The starting design is a 67-residue minibinder that rests its first helix against a bacterial N-formylglutamate deformylase.

Target sequence: MKNSSQNLPGCEGEHILQEKYKTQDNAKKFYDKEVYPYITDVMTDFIKKQTMLFIATADKNGESDSSFRSGQEGFVTVLSKEKLIYPEFNGNGVMASLGNISENGHVGMLFIDFLDTLTGLHINGKAKIVDALYFDKHLSQEESLKVTQAIKSLPQLQVTWVLVEVEEAYIHCSKNIPALQKK

Starting design: MSSSSSSSSALVLFFEVAVEMAEASNDPELIQQVAALVDIDDDDVPLSDDDRRRFRRRLRRVARRRR

The predicted pose of the binder on its target:
């Protein structure tokens, strides 16, 4: 961190651009008021209603992938203010996102409600792959019980999960989110 | 060799759910998958010997009924 951006969220590149385009004050307001180092109660309530999730991962060389996950409402479980967990379905067996996570734990998560609230939620953090048999190594007993209760509601047995330790979370306002409807 | 270790309640609940799914589906691949999970001998999987025997017995009953 250099210049007036020390102790600010974000990377050096965005701070340089903020200075170039004279947006440092607006950016600081956003950092101070909208970005949380944890999941708030409002965010938890929002996540519980979501059936869709977009995930960004990158391998050890920074080569990125974006992917989509879906499930029933609440398929992503909020374990605490700083942790959430979601199931990984084996899909076609390629496992691109899991492979990236095993090499580089940085993950970006984007929840968008296109149907009701027109709200987006960004969650960035560190991910790791957790097998249900080893929950006790990674989760508290209370957290493990929460996940195992969530397993009961899933249509198929899910052994592989992704645990995310949240580093930042912020709500994206509805201004640019289109309202969709199911056909 | 003491059998004093207790299973974690979360781990027991996971296996209860997994065995119930195998019983309900009667799917031979799921039965085999769950049986393999029950038999994992790993110090980091604290499933007691009593719980392993109990779940193994349930899975054998399901496998026998498939015929």
């Amino acid at each position: 961190m250099k210049n007036s951006s020390q102790n600010l969220p974000g990377c050096e590149g965005e701070h340089i651009l903020q200075e170039k385009y004279k947006t440092q004050d607006n950016a600081k307001k956003f950092y101070d008021k909208e970005v949380y180092p944890y999941i708030t109660d409002v965010m938890t309530d929002f996540i519980k209603k979501q059936t869709m999730l977009f995930i960004a991962t990158a391998d050890k060389n920074g080569e990125s992938d974006s992917s989509f996950r879906s499930g029933q409402e609440g398929f992503v479980t909020v374990l605490s203010k700083e942790k959430l967990i979601y199931p990984e379905f084996n899909g076609n067996g390629v496992m691109a996102s899991l492979g990236n996570i095993s090499e580089n734990g940085h993950v970006g998560m984007l929840f968008i409600d296109f149907l009701d609230t027109l709200t987006g939620l960004h969650i960035n953090g560190k991910a790791k792959i957790v097998d249900a048999l080893y929950f006790d190594k990674h989760l508290s007993q209370e957290e493990s019980l929460k996940v195992t209760q969530a397993i009961k509601s899933l249509p198929q047995l899910q052994v592989t999960w992704v645990l995310v330790e949240v580093e930042e979370a912020y709500i994206h306002c509805s201004k640019n989110i289109p309202a969709l409807q199911k056909k | 060799m003491s059998s004093s270790s207790s299973s974690s309640s979360a781990l027991v609940l996971f296996f209860e759910v997994a065995v119930e799914m195998a019983e309900a589906s009667n799917d031979p691949e799921l039965i085999q998958q769950v049986a393999a999970l029950v038999d994992i001998d790993d110090d980091d999987v604290p499933l007691s010997d009593d719980d392993r025997r109990r779940f193994r017995r349930r899975l054998r009953r399901v496998a026998r009924r498939r015929r």

Every residue we meet numbered above 130 belongs to the target, and the rest belong to the binder. The first helix lays hydrophobic side chains across target L133, I151 and L157, the second helix adds L30 against L157, and an acidic loop reaches Y134 and K137. All the structures and binding effects here come from computation, and none has been measured in a laboratory.

We begin in the first helix with F14H and V17A. F14 lies against target A132, L133, I151 and L157, while V17 touches K152. The pair is predicted to diminish binding sharply. The calculation cannot place this binder reliably, so we have no new contacts to read, but both mutations plausibly remove useful hydrophobic surface.

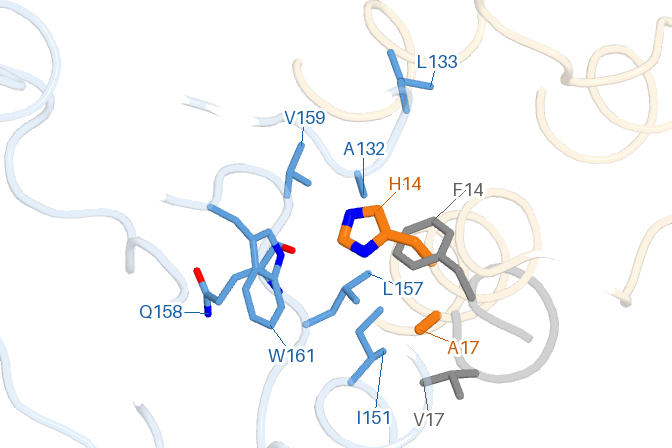
F14H and V17A near target A132, L133, I151 and L157, with old side chains gray, new ones orange and target residues blue. Each close-up shows one of several predicted models, with close polar atoms joined by dashes; some don't hold up in repeat predictions, and the text doesn't count them.

Next come M1S and R67Q, at the ends of the chain, where neither residue holds a lasting contact. Predicted binding is essentially unchanged. The replacements also stay clear of the target, which probably explains it, and we keep the starting design.

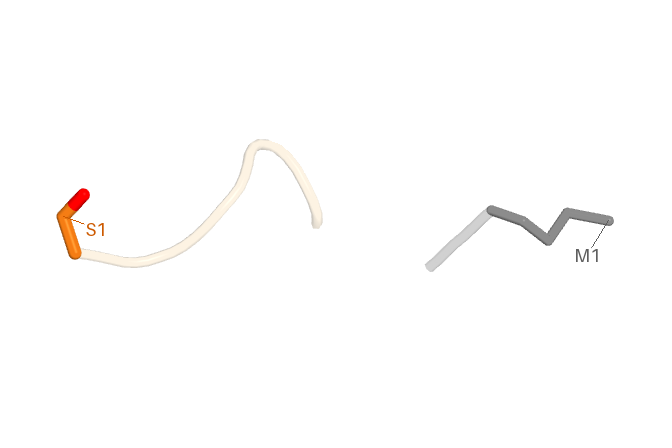
M1S, with the old binder laid onto the new pose and no target residue near enough to draw.

Now take A10I with I40R. A10, in the first helix, grazes target S144, and I40, in the loop, grazes L133. The predicted effect is positive, and this becomes the best design so far. I10 reaches F135, D136 and S144, while R40 lies along L133 and forms a salt bridge with D131. Either the fuller packing or the charge pairing could be responsible.

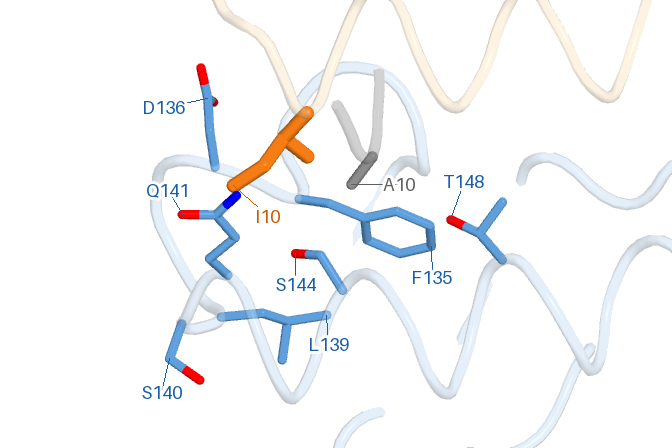
A10I beside target F135, D136 and S144.

On that background we try I10Y and L13W. I10 has the contacts we just saw, and its helix neighbor L13 touches target L145 and T148. The calculation has no real preference, so neither mutation is kept. Y10 hydrogen-bonds to the backbone of A132, and W13 reaches I151 and K152, but F14 and M21 lose I151. The larger rings seem merely to trade one contact for another.

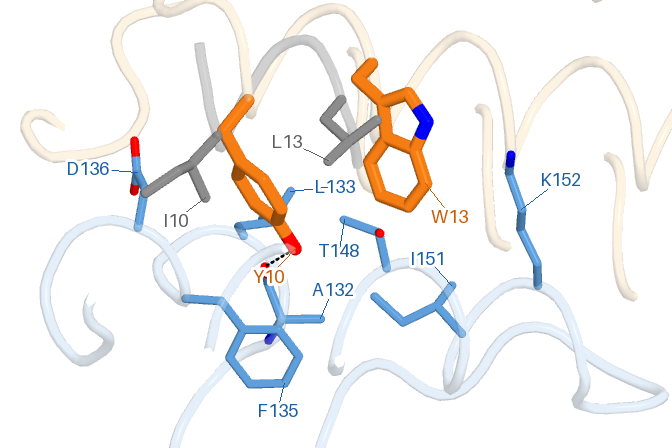
I10Y and L13W among target A132, F135, T148 and I151.

The next design combines L11I and D44E. Helix residue L11 touches target L133, and loop residue D44 touches Y134. Predicted binding stays about level, and we leave both behind. I11 still meets L133, and E44 forms a salt bridge with K137, perhaps offsetting the loss of the bridge from R40 to D131.

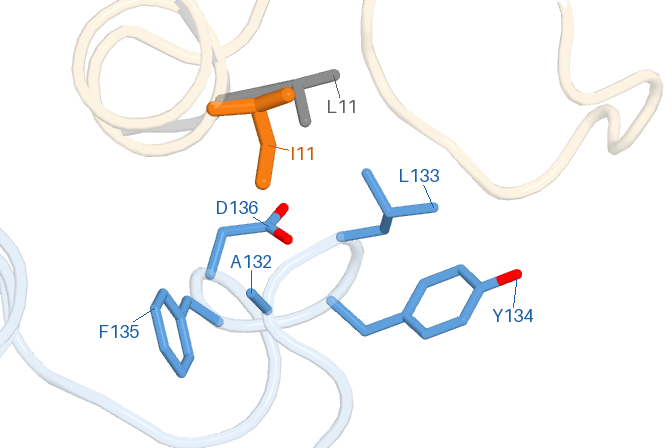
L11I near target L133 and Y134.

With F14Y and V34F we alter both helices. F14 occupies its hydrophobic patch, and V34 only brushes target L157. This design is strongly disfavored by the calculation. F34 now leans on L157, while Y14 keeps A132 and L157 but loses L133 and I151. The hydroxyl may suit this greasy site poorly, or the extra ring may crowd the helices.

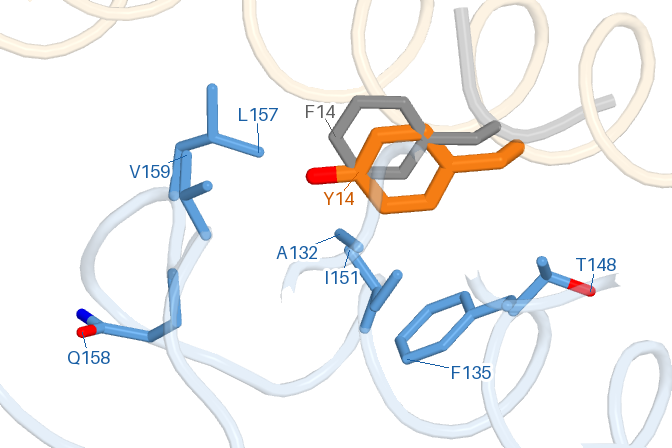
F14Y among target A132, I151 and L157.

Then come F15L in the first helix and V45L in the loop, where both old residues touch target L133. Together they are predicted to boost binding greatly, giving a new best design so far. L15 only skims L133, but L45 spans L133 and Y134, and D44 gains a hydrogen bond to Y134. The longer side chain may seat the loop better, though we cannot separate its effect from that of F15L.

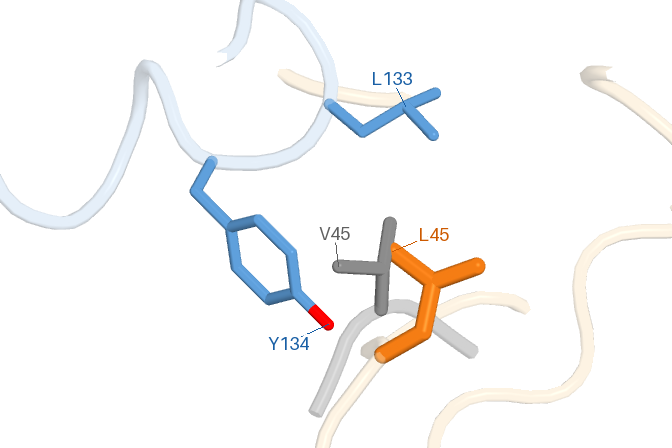
V45L beside target L133 and Y134.

From there we make L11K and D44E. L11 rests on target L133, and D44 now both hydrogen-bonds to Y134 and pairs with K137. The predicted effect is strongly negative. K11 still touches L133, and E44 keeps the salt bridge but lets go of Y134. A charge beside a hydrophobic residue may be costly, and D44E, tolerated earlier, now has a hydrogen bond to lose.

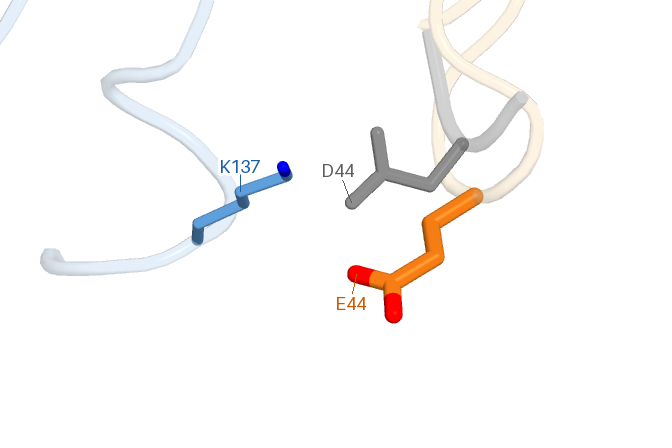
D44E near target K137, with the old binder laid onto the new pose.

Consider A18L and V34M, one in each helix. A18 sits against target L157, which V34 just reaches. The calculation disfavors this pair heavily and finds no dependable binding arrangement. Both side chains grow, so crowding around L157 is a reasonable guess.

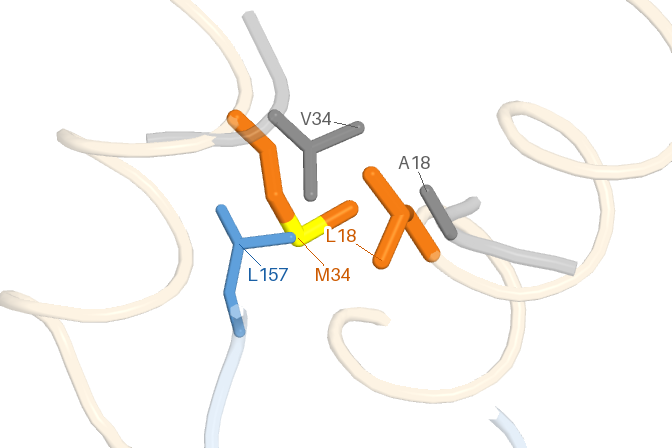
A18L and V34M around target L157.

Next are F14M and R40H. F14 bridges target A132, L133, I151 and L157, and R40 pairs with D131. Binding is predicted to diminish steeply. M14 retains only A132 and L133, while H40 hydrogen-bonds to Y134 but gives up the salt bridge. Losing either the broad ring or the long, charged side chain could account for the drop.

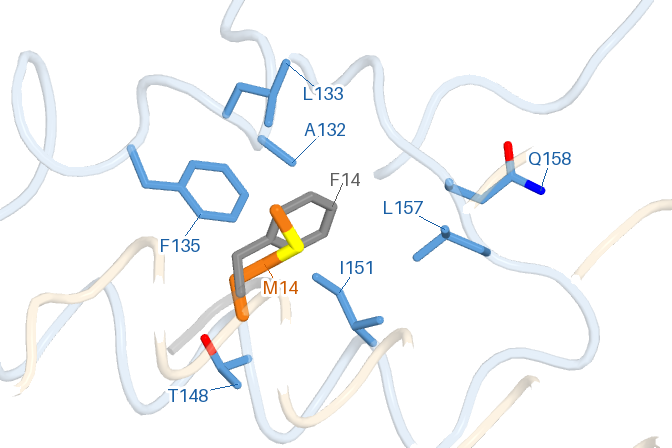
F14M among target A132, L133, I151 and L157.

Staying with the loop, we try R40I and D44E, replacing the partners of target D131 and of Y134 and K137. Here the predicted effect is large and negative. I40 hardly reaches L133, and E44 hardly reaches K137. With the salt bridges gone, the loop probably loses much of its hold.

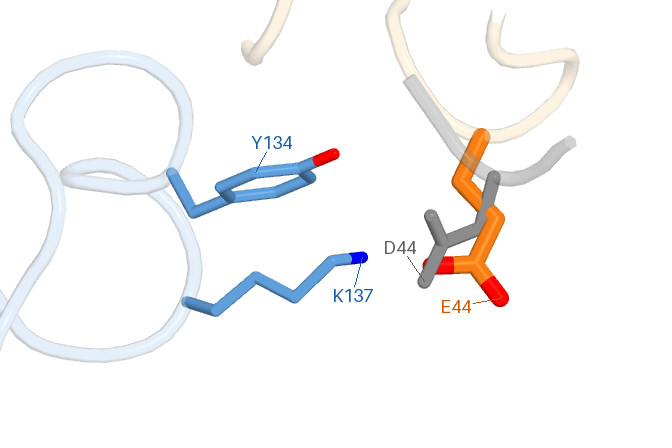
D44E beside target Y134 and K137.

Now we pair I10M with L45D. I10 contacts target F135, D136, Q141 and S144, and L45 covers L133 and Y134. The calculation strongly disfavors the result. M10 loses F135 and Q141, while D45 leaves L133 and brings its negative charge close to D136. Repulsion and thinner packing are both likely contributors.

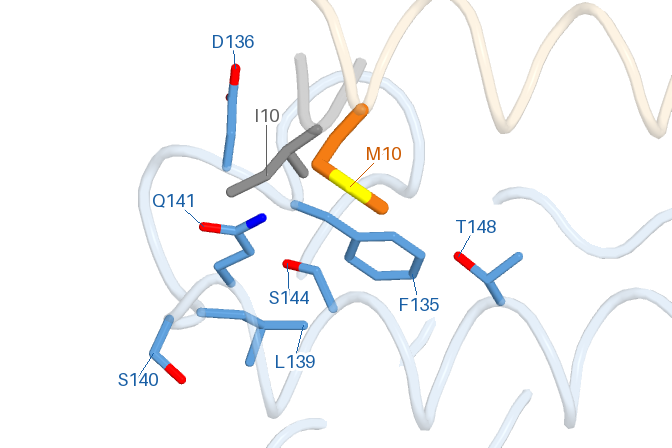
I10M near target F135, D136, Q141 and S144.

I10Y returns, this time with D44V. I10 sits by target F135 and its neighbors, and D44 holds Y134 and K137. These mutations are predicted to diminish binding substantially. Y10 again hydrogen-bonds to the backbone of A132, while V44 touches Y134 with no hydrogen bond or salt bridge. Since I10Y was tolerated before, suspicion falls on D44V, although the background and partner mutation differ.

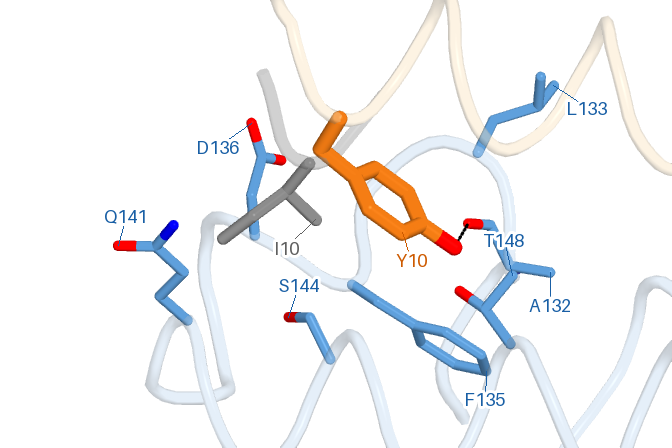
I10Y among target A132, F135, D136 and S144.

We turn to S4P and V17T. S4, near the start of the chain, has no stable contact, and V17 touches target K152. The design is favored by the calculation and becomes the best design so far. P4 remains off the target, T17 meets both T148 and K152, and D42 settles against Y134. Threonine keeps valine's branched shape and may suit these polar neighbors, though proline could also help by stiffening the chain.

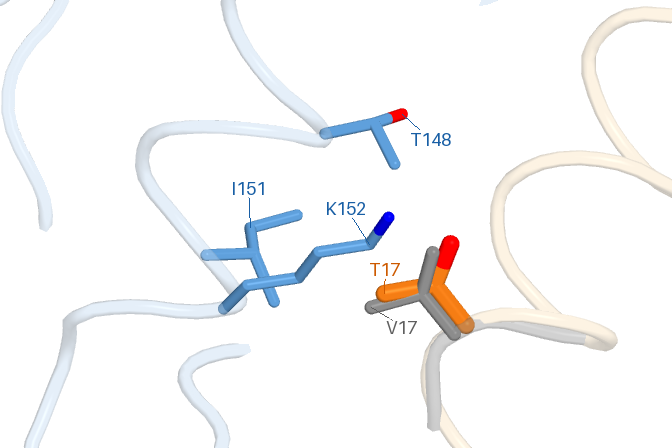
V17T beside target T148, I151 and K152.

Next we make L11I and M21R in the first helix, where L11 touches target L133 and M21 touches L157. The predicted effect is markedly negative. I11 keeps its contact, but R21 leaves L157 to hydrogen-bond with the backbone of L154, and S8 and S9 lose their hydrogen bonds. L11I was tolerated earlier, so the likelier cause is the loss of methionine's hydrophobic packing.

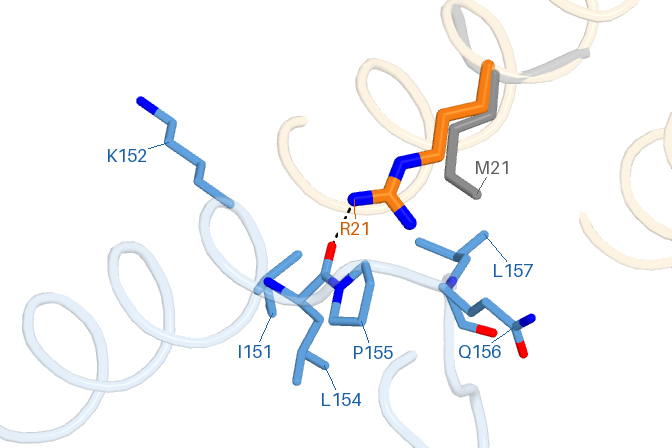
M21R near target L154 and L157, with the old binder laid onto the new pose.

In the second helix we try Q33R and A36G. Q33 lies against target L157 and hydrogen-bonds to its backbone, while A36 makes no persistent contact. This pair is predicted to diminish binding. R33 only brushes L157 and V159, G36 stays off the target, and D44 loses Y134. The missing backbone hydrogen bond may matter, and glycine may also loosen the helix.

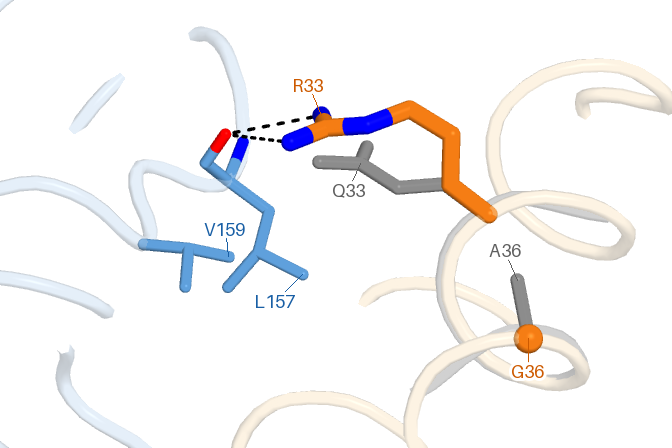
Q33R and A36G near target L157 and V159.

The best design overall therefore carries S4P, A10I, F15L, V17T, I40R and V45L. The calculation favors it greatly over the start and models its interface with confidence.

Final design: MSSPSSSSSILVLFLETAVEMAEASNDPELIQQVAALVDRDDDDLPLSDDDRRRFRRRLRRVARRRR

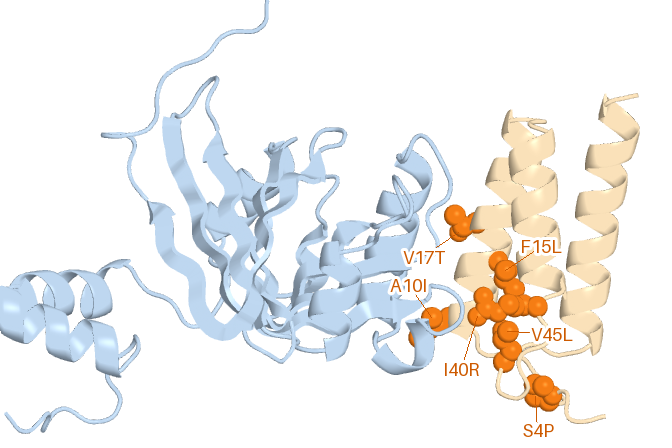
The final complex, with the target pale blue, the binder pale orange and side chains that differ from the start as orange spheres.

So what does this target want? Because the mutations came in pairs, the lessons for single positions are inferences. The predictions favor a hydrophobic core: F14 spanning target A132, L133, I151 and L157, I10 against F135, leucines at 11, 15 and 45 around L133, and a small A18 with M21 against L157. At the edges they favor polar side chains of the proper reach: T17 by T148 and K152, Q33 at the L157 backbone, R40 opposite D131, and D44 between Y134 and K137. They disfavor designs that replace F14, add bulk at 18 or 34, put charge at 11, 21 or 45, or strip the loop of its salt bridges.